User: The target is a helix-turn-helix protein from Solirubrobacter.

Target sequence: MRSRTTDHFTRRRNVLLAQHHRDQGWSIAQIAHLLNRAPATIRGYLHDPTGTKAKARKAGYAGICHKCGAPTSGADGKGRAAQHCQRCKPQSRPRWTRETVRGAHRFWRERFGFPASSVDWSGTHARRRGGDALSRYQSARWPSQSVIRRLYGTPAAAVADAFPPEHDEHARS

Starting nanobody sequence: EVQLVESGGGVVQPGGSLRLSCVASRIISRLGFTAWYRQTPGNQRDWLATIGIFGITVYADSVKGRFTVSRDNAKNTVYLQMNSLRPEDTALYYCRDGSTGYWGQGTLVTVSS

Computed backbone of the complex, before any changes:
Amino acid sequence: MRSRTTDHFTRRRNVLLAQHHRDQGWSIAQIAHLLNRAPATIRGYLHDPTGTKAKARKAGYAGICHKCGAPTSGADGKGRAAQHCQRCKPQSRPRWTRETVRGAHRFWRERFGFPASSVDWSGTHARRRGGDALSRYQSARWPSQSVIRRLYGTPAAAVADAFPPEHDEHARS
Amino acid sequence: EVQLVESGGGVVQPGGSLRLSCVASRIISRLGFTAWYRQTPGNQRDWLATIGIFGITVYADSVKGRFTVSRDNAKNTVYLQMNSLRPEDTALYYCRDGSTGYWGQGTLVTVSS
Repeated sequence: MRSRTTDHFTRRRNVLLAQHHRDQGWSIAQIAHLLNRAPATIRGYLHDPTGTKAKARKAGYAGICHKCGAPTSGADGKGRAAQHCQRCKPQSRPRWTRETVRGAHRFWRERFGFPASSVDWSGTHARRRGGDALSRYQSARWPSQSVIRRLYGTPAAAVADAFPPEHDEHARS
Repeated sequence: EVQLVESGGGVVQPGGSLRLSCVASRIISRLGFTAWYRQTPGNQRDWLATIGIFGITVYADSVKGRFTVSRDNAKNTVYLQMNSLRPEDTALYYCRDGSTGYWGQGTLVTVSS
């Protein structure tokens, strides 16, 4: 990814776009999504707009990709050169976000005709109930209660996000 | 404006295969539950298949066994592999993101001798 994937012209354009959207009130995460960059990269654009600090840091971590032989740059998080180029990095596991949980709730209601409850997304309760409840639980990999607690605090908050009381986004159409 | 881009449509003979792609624009940070639909003129969009973020799939009976949905989370892309295509599979094919309800522009699949 290093020098070839983000030349100084492209980086300068992205710095200006990041600054613009930040001034317009966009979060770091929103800007990262817009520019197809990691949030840390967006913070670097805003904190180190010329890239001088990052360039000095990367120069200290030159390496070779163990899989394809391409040059690597940057650290592995343990003070060594990165062992894989961007293309060869292991793909991280999917993680639930509020957006994907909202989609899970909306997909469940569309398929089954009622909003999922906390017991619908519990393997223990689904197995005890059996029958249709178990079949619905097994129809996909649904967010666990710990995921819901981490992202929303309560199951009710997740339901409220997916189905606003007076203006259900999906029901209005 | 356009939030999802379908591609891979084309003209194919009966019995042939096509692979469609659904790529999210940068505005959609990550495709969640994603569904494929198709539409013929004058008709409603028919649901074909849905895929969750961990790759679990559900199919309509009309395409089960012939169509396969997969995803590549690193590319923020969902695919529809269509095999054993029939003339009645001729339609505009759409993908839809479940979290926002966004639709793609559609990609035309024509199955004809």

Reply: All structures and outcomes here are computed predictions, and none has been measured.

User: Does R26→G + F33→R make the nanobody a weaker binder?

Reply: Yes, it is predicted to be weaker, so the starting design stays. The binder's F33, in CDR1, rests against target W96, G103, A104, F107, A140 and W142, while its R26 has no lasting contact. This candidate cannot be placed reliably on the target. Putting a charge into that nonpolar patch is the likelier cause, though the substitutions are not tested separately.

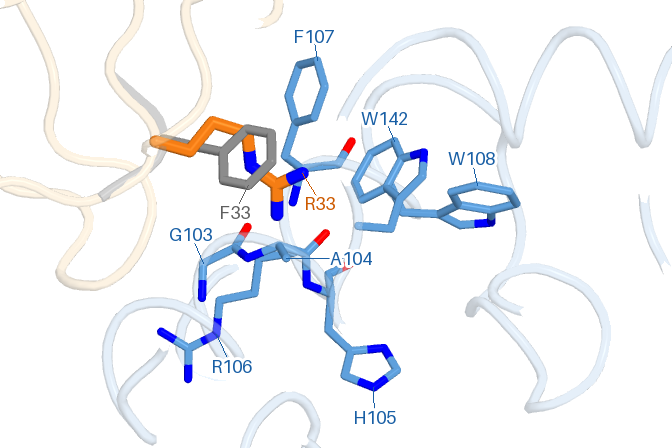
F33→R is shown near target G103, A104, F107 and W142, with the old side chain gray, the new one orange and target residues blue. The close-ups each come from a single predicted structure, whose polar contacts are dashed; the discussion ignores those that don't recur across predictions.

User: Is there any binding benefit from I56→D?

Reply: Yes, a large predicted benefit, making this the best design so far. In CDR2, isoleucine lies against target A140 and R141. Aspartate keeps both contacts and adds a hydrogen bond to the R141 backbone, which a hydrocarbon side chain cannot make. That bond and a negative charge near arginine plausibly explain the gain. The binder also shifts, bringing its V58 onto target R111 and taking its T50 off target F107.

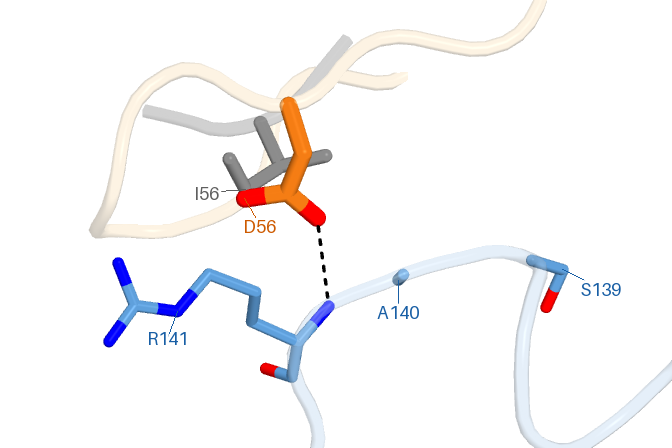
I56→D is shown with target S139, A140 and R141.

User: Suppose S99→V is introduced on top of D56. What happens to binding?

Reply: It is predicted to weaken greatly. The binder's S99, in CDR3, touches target E99 and hydrogen-bonds through its backbone to target R102 and R106. Valine keeps the E99 contact but loses those bonds, although binder T50 returns to target F107. Its branched side chain may keep the loop from settling against the helix.

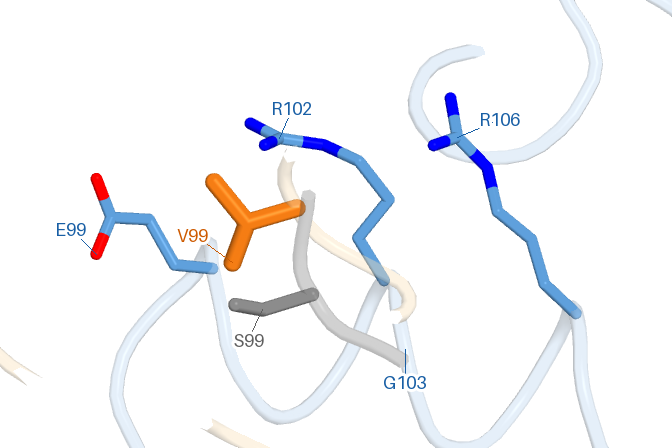
S99→V is shown with target E99, R102 and R106.

User: If the binder carries S99→D instead, does binding get stronger?

Reply: No, predicted binding is far weaker, so serine stays. Aspartate forms a salt bridge with target R102 and retains the E99 contact and the bond to R106. However, the binder shifts, losing the backbone bonds from its position 99 to target R102 and from its G98 to target R106. The new charge pair apparently cannot make up for them.

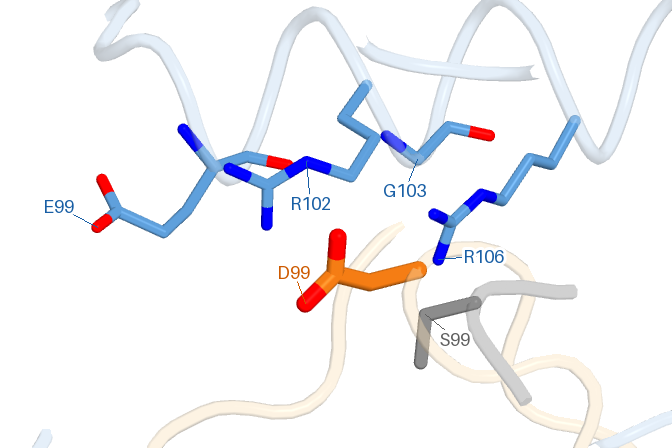
S99→D is shown with target E99, R102 and R106.

User: Can you tell me whether F54→R weakens the binder?

Reply: Yes, it is expected to weaken it severely. The binder's F54, in CDR2, lies against target P94, W96 and R141, and with arginine no dependable binding arrangement emerges. An aromatic ring suits the faces of proline and tryptophan, whereas arginine probably fits them poorly and may be repelled by R141.

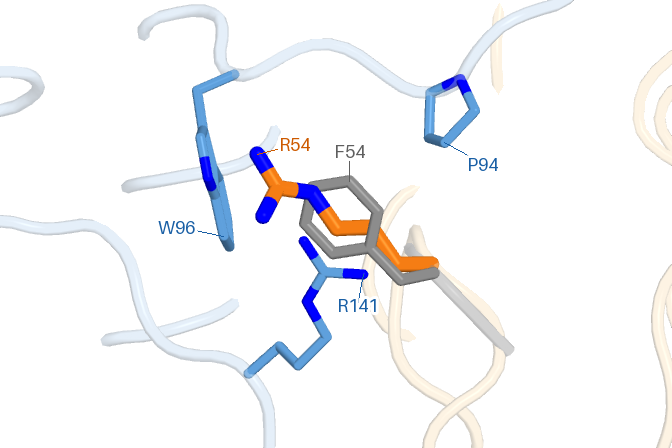
F54→R is shown with target P94, W96 and R141.

User: Does I53→P bring any binding benefit?

Reply: None, it is a predicted liability here. Isoleucine at this CDR2 position reaches target P94, W96 and T100, while proline touches only T100. Nearby contacts rearrange: binder F54 gains a backbone bond to target R141, for example, while binder A35 leaves target F107. The shorter reach may be what costs this candidate, and I53 is kept.

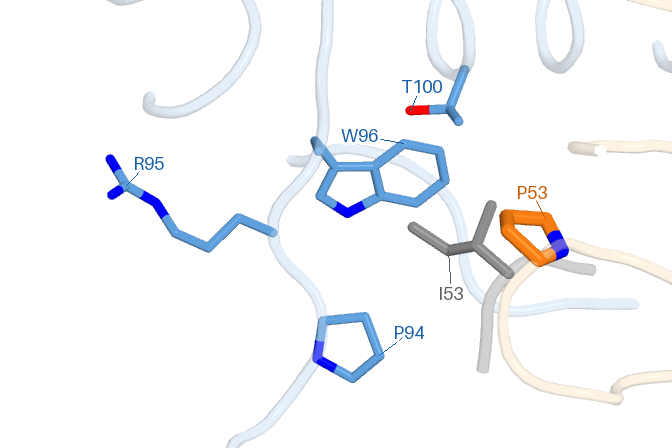
I53→P is shown with target P94, W96 and T100.

User: Suppose I53→A + F54→I + G98→D go in together. What happens?

Reply: Modelled binding falls sharply, and the binder's placement becomes uncertain. Beforehand, its I53 and F54 both cover target P94 and W96, and its G98, in CDR3, makes a backbone bond to target R106. Shrinking both CDR2 side chains plausibly strips away packing, but no single substitution can be blamed.

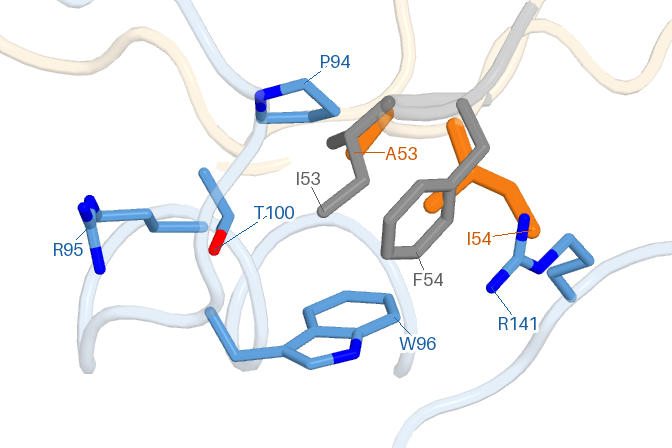
I53→A and F54→I are shown with target P94, W96, T100 and R141.

User: With T34→I + F54→Y + S99→Q, does binding get stronger?

Reply: No, it is predicted to be much weaker. In the best design so far, T34 of CDR1 only grazes target F107, F54 meets target P94, W96 and R141, and S99 bonds to the target helix. Tyrosine's hydroxyl or glutamine's length might disturb those fits, but there is no trustworthy complex for this candidate, so contacts cannot settle the cause.

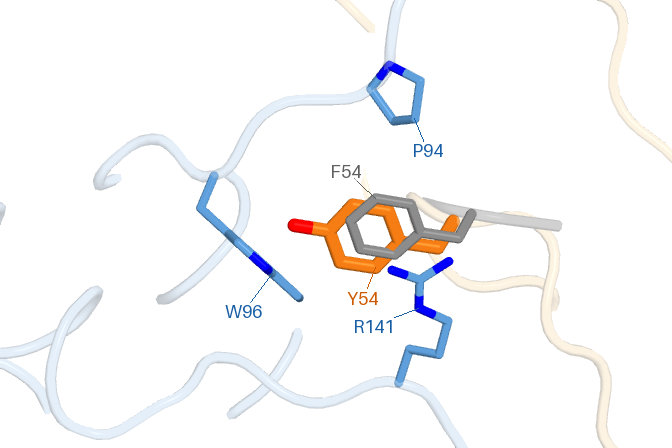
F54→Y is shown with target P94, W96 and R141.

User: I wonder whether F33→S + D97→T + S99→R makes a weaker binder.

Reply: Yes, a far weaker one by prediction, with no clear placement. Serine removes the binder ring that meets target W96, F107 and W142, and arginine at binder position 99 would bring positive charge near target R102 and R106. Either could hurt. The binder's D97, in CDR3, has only a glancing contact with target F107 to lose.

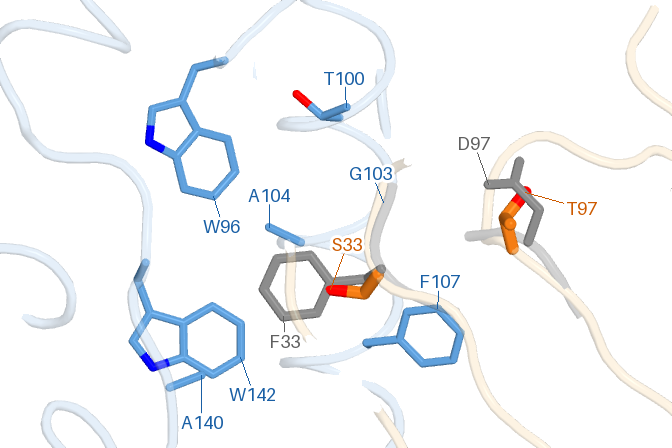
F33→S and D97→T are shown with target W96, F107 and W142.

User: Is anything gained from F33→G + T34→L + R96→Y?

Reply: No, it is a major predicted liability. Binder T34 only brushes target F107, and binder R96, in CDR3, only brushes target F107 and E110. Glycine, however, deletes the extensively packed F33 side chain. That is the most plausible cause, though the substitutions come together and the resulting complex is too uncertain to read.

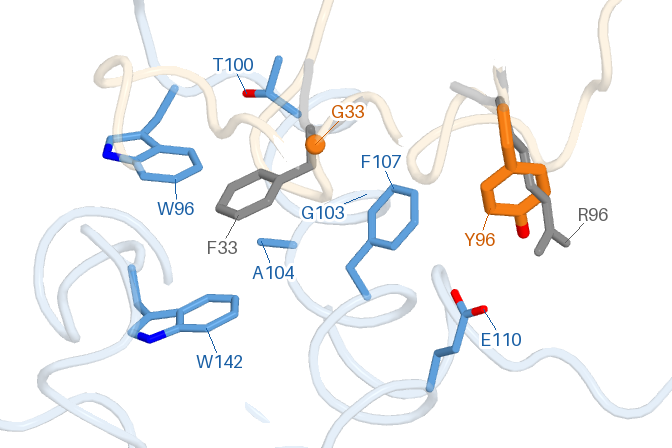
F33→G and R96→Y are shown with target W96, F107, E110 and W142.

User: Suppose the binder takes T34→V + G98→L. What happens to binding?

Reply: It is predicted to improve, and both substitutions join D56 in the best design so far. Leucine keeps glycine's backbone bond to target R106 and adds packing against R106 and F107, while valine has no persistent target contact. The binder shifts: its T50 and V58 meet target F107 as its A35 leaves, and its F33 trades target A140 and W142 for G103. Better coverage of F107 may explain the gain, though V34 could contribute indirectly.

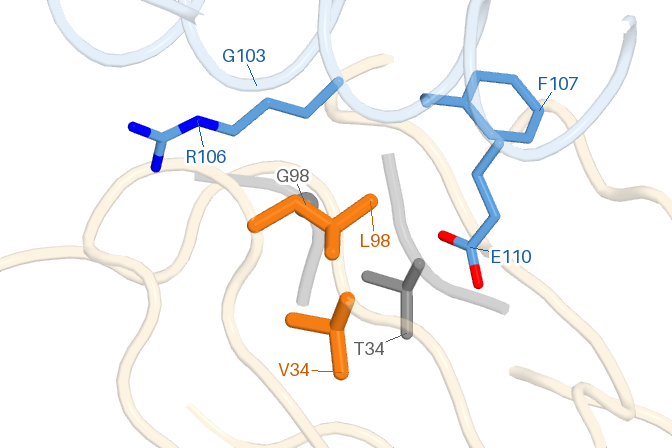
T34→V and G98→L are shown with target R106, F107 and E110.

User: If that design carries F33→L, does it bind more strongly?

Reply: No, computed binding weakens greatly, and no reliable complex emerges. The binder's F33 now sits against target W96, G103, A104 and F107. Leucine is also hydrophobic, so this lone substitution suggests that hydrophobicity is not enough. The small glycine and alanine side chains probably leave room that a broad, flat ring fills better.

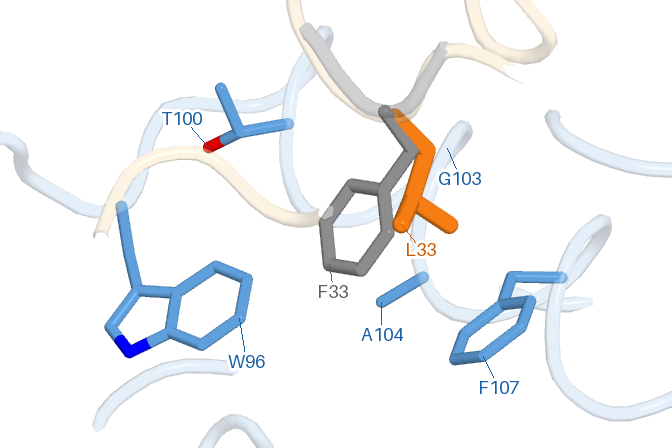
F33→L is shown with target W96, G103, A104 and F107.

User: Does I53→P weaken the binder now that V34 and L98 are present?

Reply: No, it is predicted to be about equivalent, and the best design so far keeps I53. Proline again gives up target P94 and W96 and holds T100. This time binder D56 gains a salt bridge with target R141, perhaps offsetting the loss, while binder V58 leaves target R111. The cost of a substitution can depend on the rest of the design.

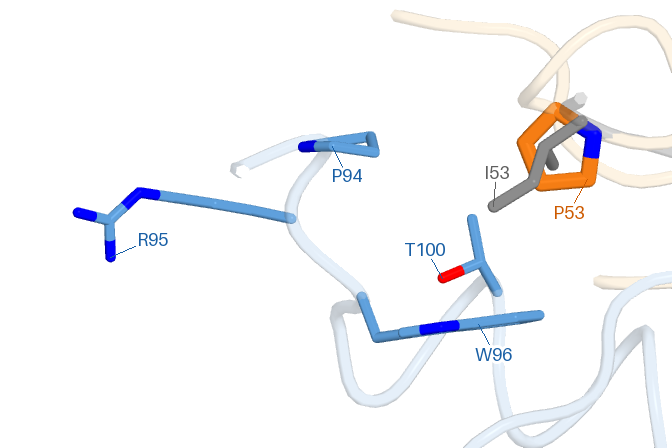
I53→P is shown with target P94, W96 and T100.

User: Is there any benefit from F33→E + I53→V + F54→Q?

Reply: None, predicted binding is far worse, and the candidate finds no convincing position. The original binder residues all touch target W96 within a largely nonpolar surface. Replacing both rings with charged or polar groups while shortening isoleucine probably dismantles that packing, although their separate shares are unknown.

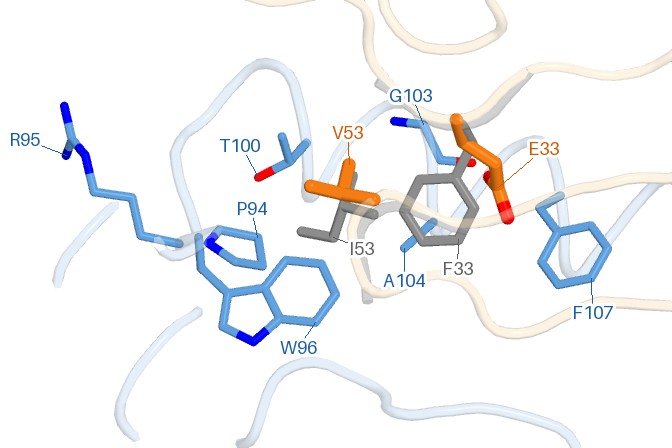
F33→E and I53→V are shown with target P94, W96, T100 and F107.

User: Suppose F33→W + G52→D + I53→P are introduced. How does binding respond?

Reply: It is expected to improve, and this becomes the best design so far. Tryptophan keeps phenylalanine's contacts, extends to target T100 and W142, and hydrogen-bonds to the T100 backbone. In CDR2, D52 just grazes target R141, where glycine has no stable contact, and P53 again holds only target T100.

As the binder shifts, its W47 reaches target F107 and its V58 leaves target R111. Its D56 exchanges the target A140 contact and R141 backbone bond for a salt bridge with R141. Tryptophan's larger ring and hydrogen-bond donor are an appealing explanation, but no candidate isolates them.

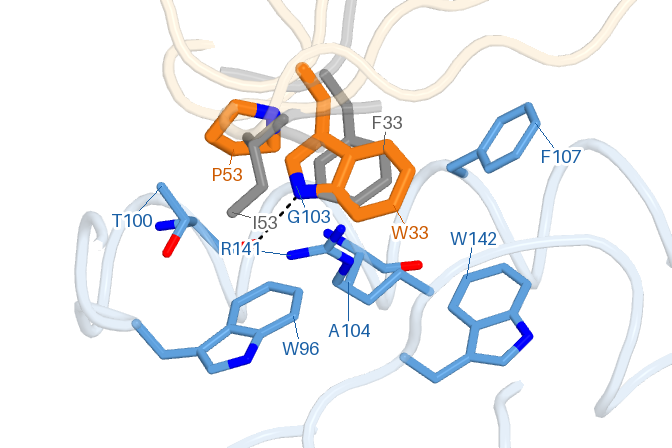
F33→W and I53→P are shown with target W96, T100, F107 and W142.

User: If the binder then carries D56→L + L98→S, does binding get stronger?

Reply: No, it is predicted to weaken greatly, so neither is kept. L56 touches target A140 and R141 but cannot form the salt bridge. S98 still meets target F107 and bonds to E110, but loses the backbone bond to R106. The binder moves, pulling its W47 and V58 off target F107 and its F54 off target R141. New contacts, including a salt bridge from binder R96 to target E110, apparently do not compensate.

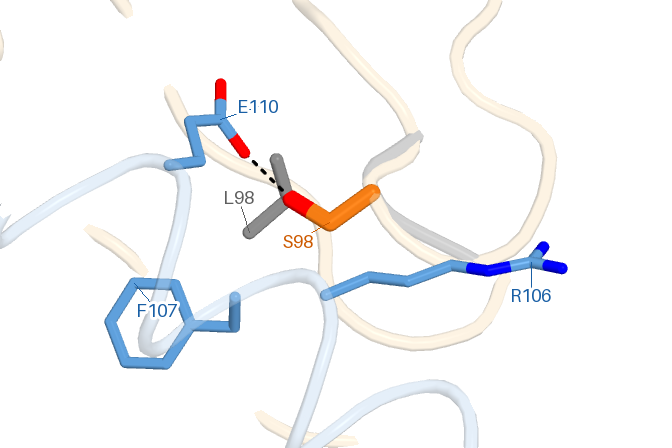
L98→S is shown with target R106, F107 and E110.

User: Which design is best overall, and what does this target want from a binder?

Reply: The best carries F33→W + T34→V + G52→D + I53→P + I56→D + G98→L. It is predicted to bind far better than the starting design, with a confidently modelled interface.

Final sequence: EVQLVESGGGVVQPGGSLRLSCVASRIISRLGWVAWYRQTPGNQRDWLATIDPFGDTVYADSVKGRFTVSRDNAKNTVYLQMNSLRPEDTALYYCRDLSTGYWGQGTLVTVSS

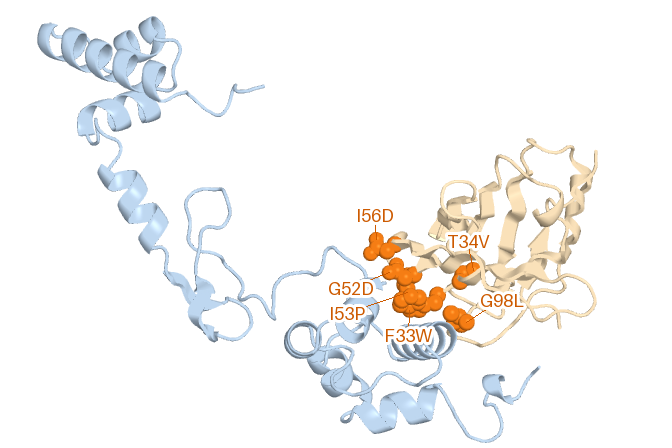
The whole final complex is shown with the target pale blue, the binder pale orange and side chains that differ from the start as orange spheres.

The predictions favor a large aromatic residue at binder position 33, set against target W96, G103, A104, F107 and W142, and phenylalanine at binder position 54, against target P94, W96 and R141. They favor aspartate at binder position 56 beside target R141. In CDR3, they prefer leucine at 98 against target F107 and a small serine at 99, with the loop's backbone bonded to target R102 and R106. Binder W47, T50 and V58 also cover target F107, while the individual value of binder V34, D52 and P53 remains unclear.

They argue against smaller or charged residues at binder position 33, arginine at 54, valine or aspartate at 99, and giving up D56 and L98 together. They also suggest that a new salt bridge is a poor trade when it costs the backbone bonds holding CDR3 to the target helix.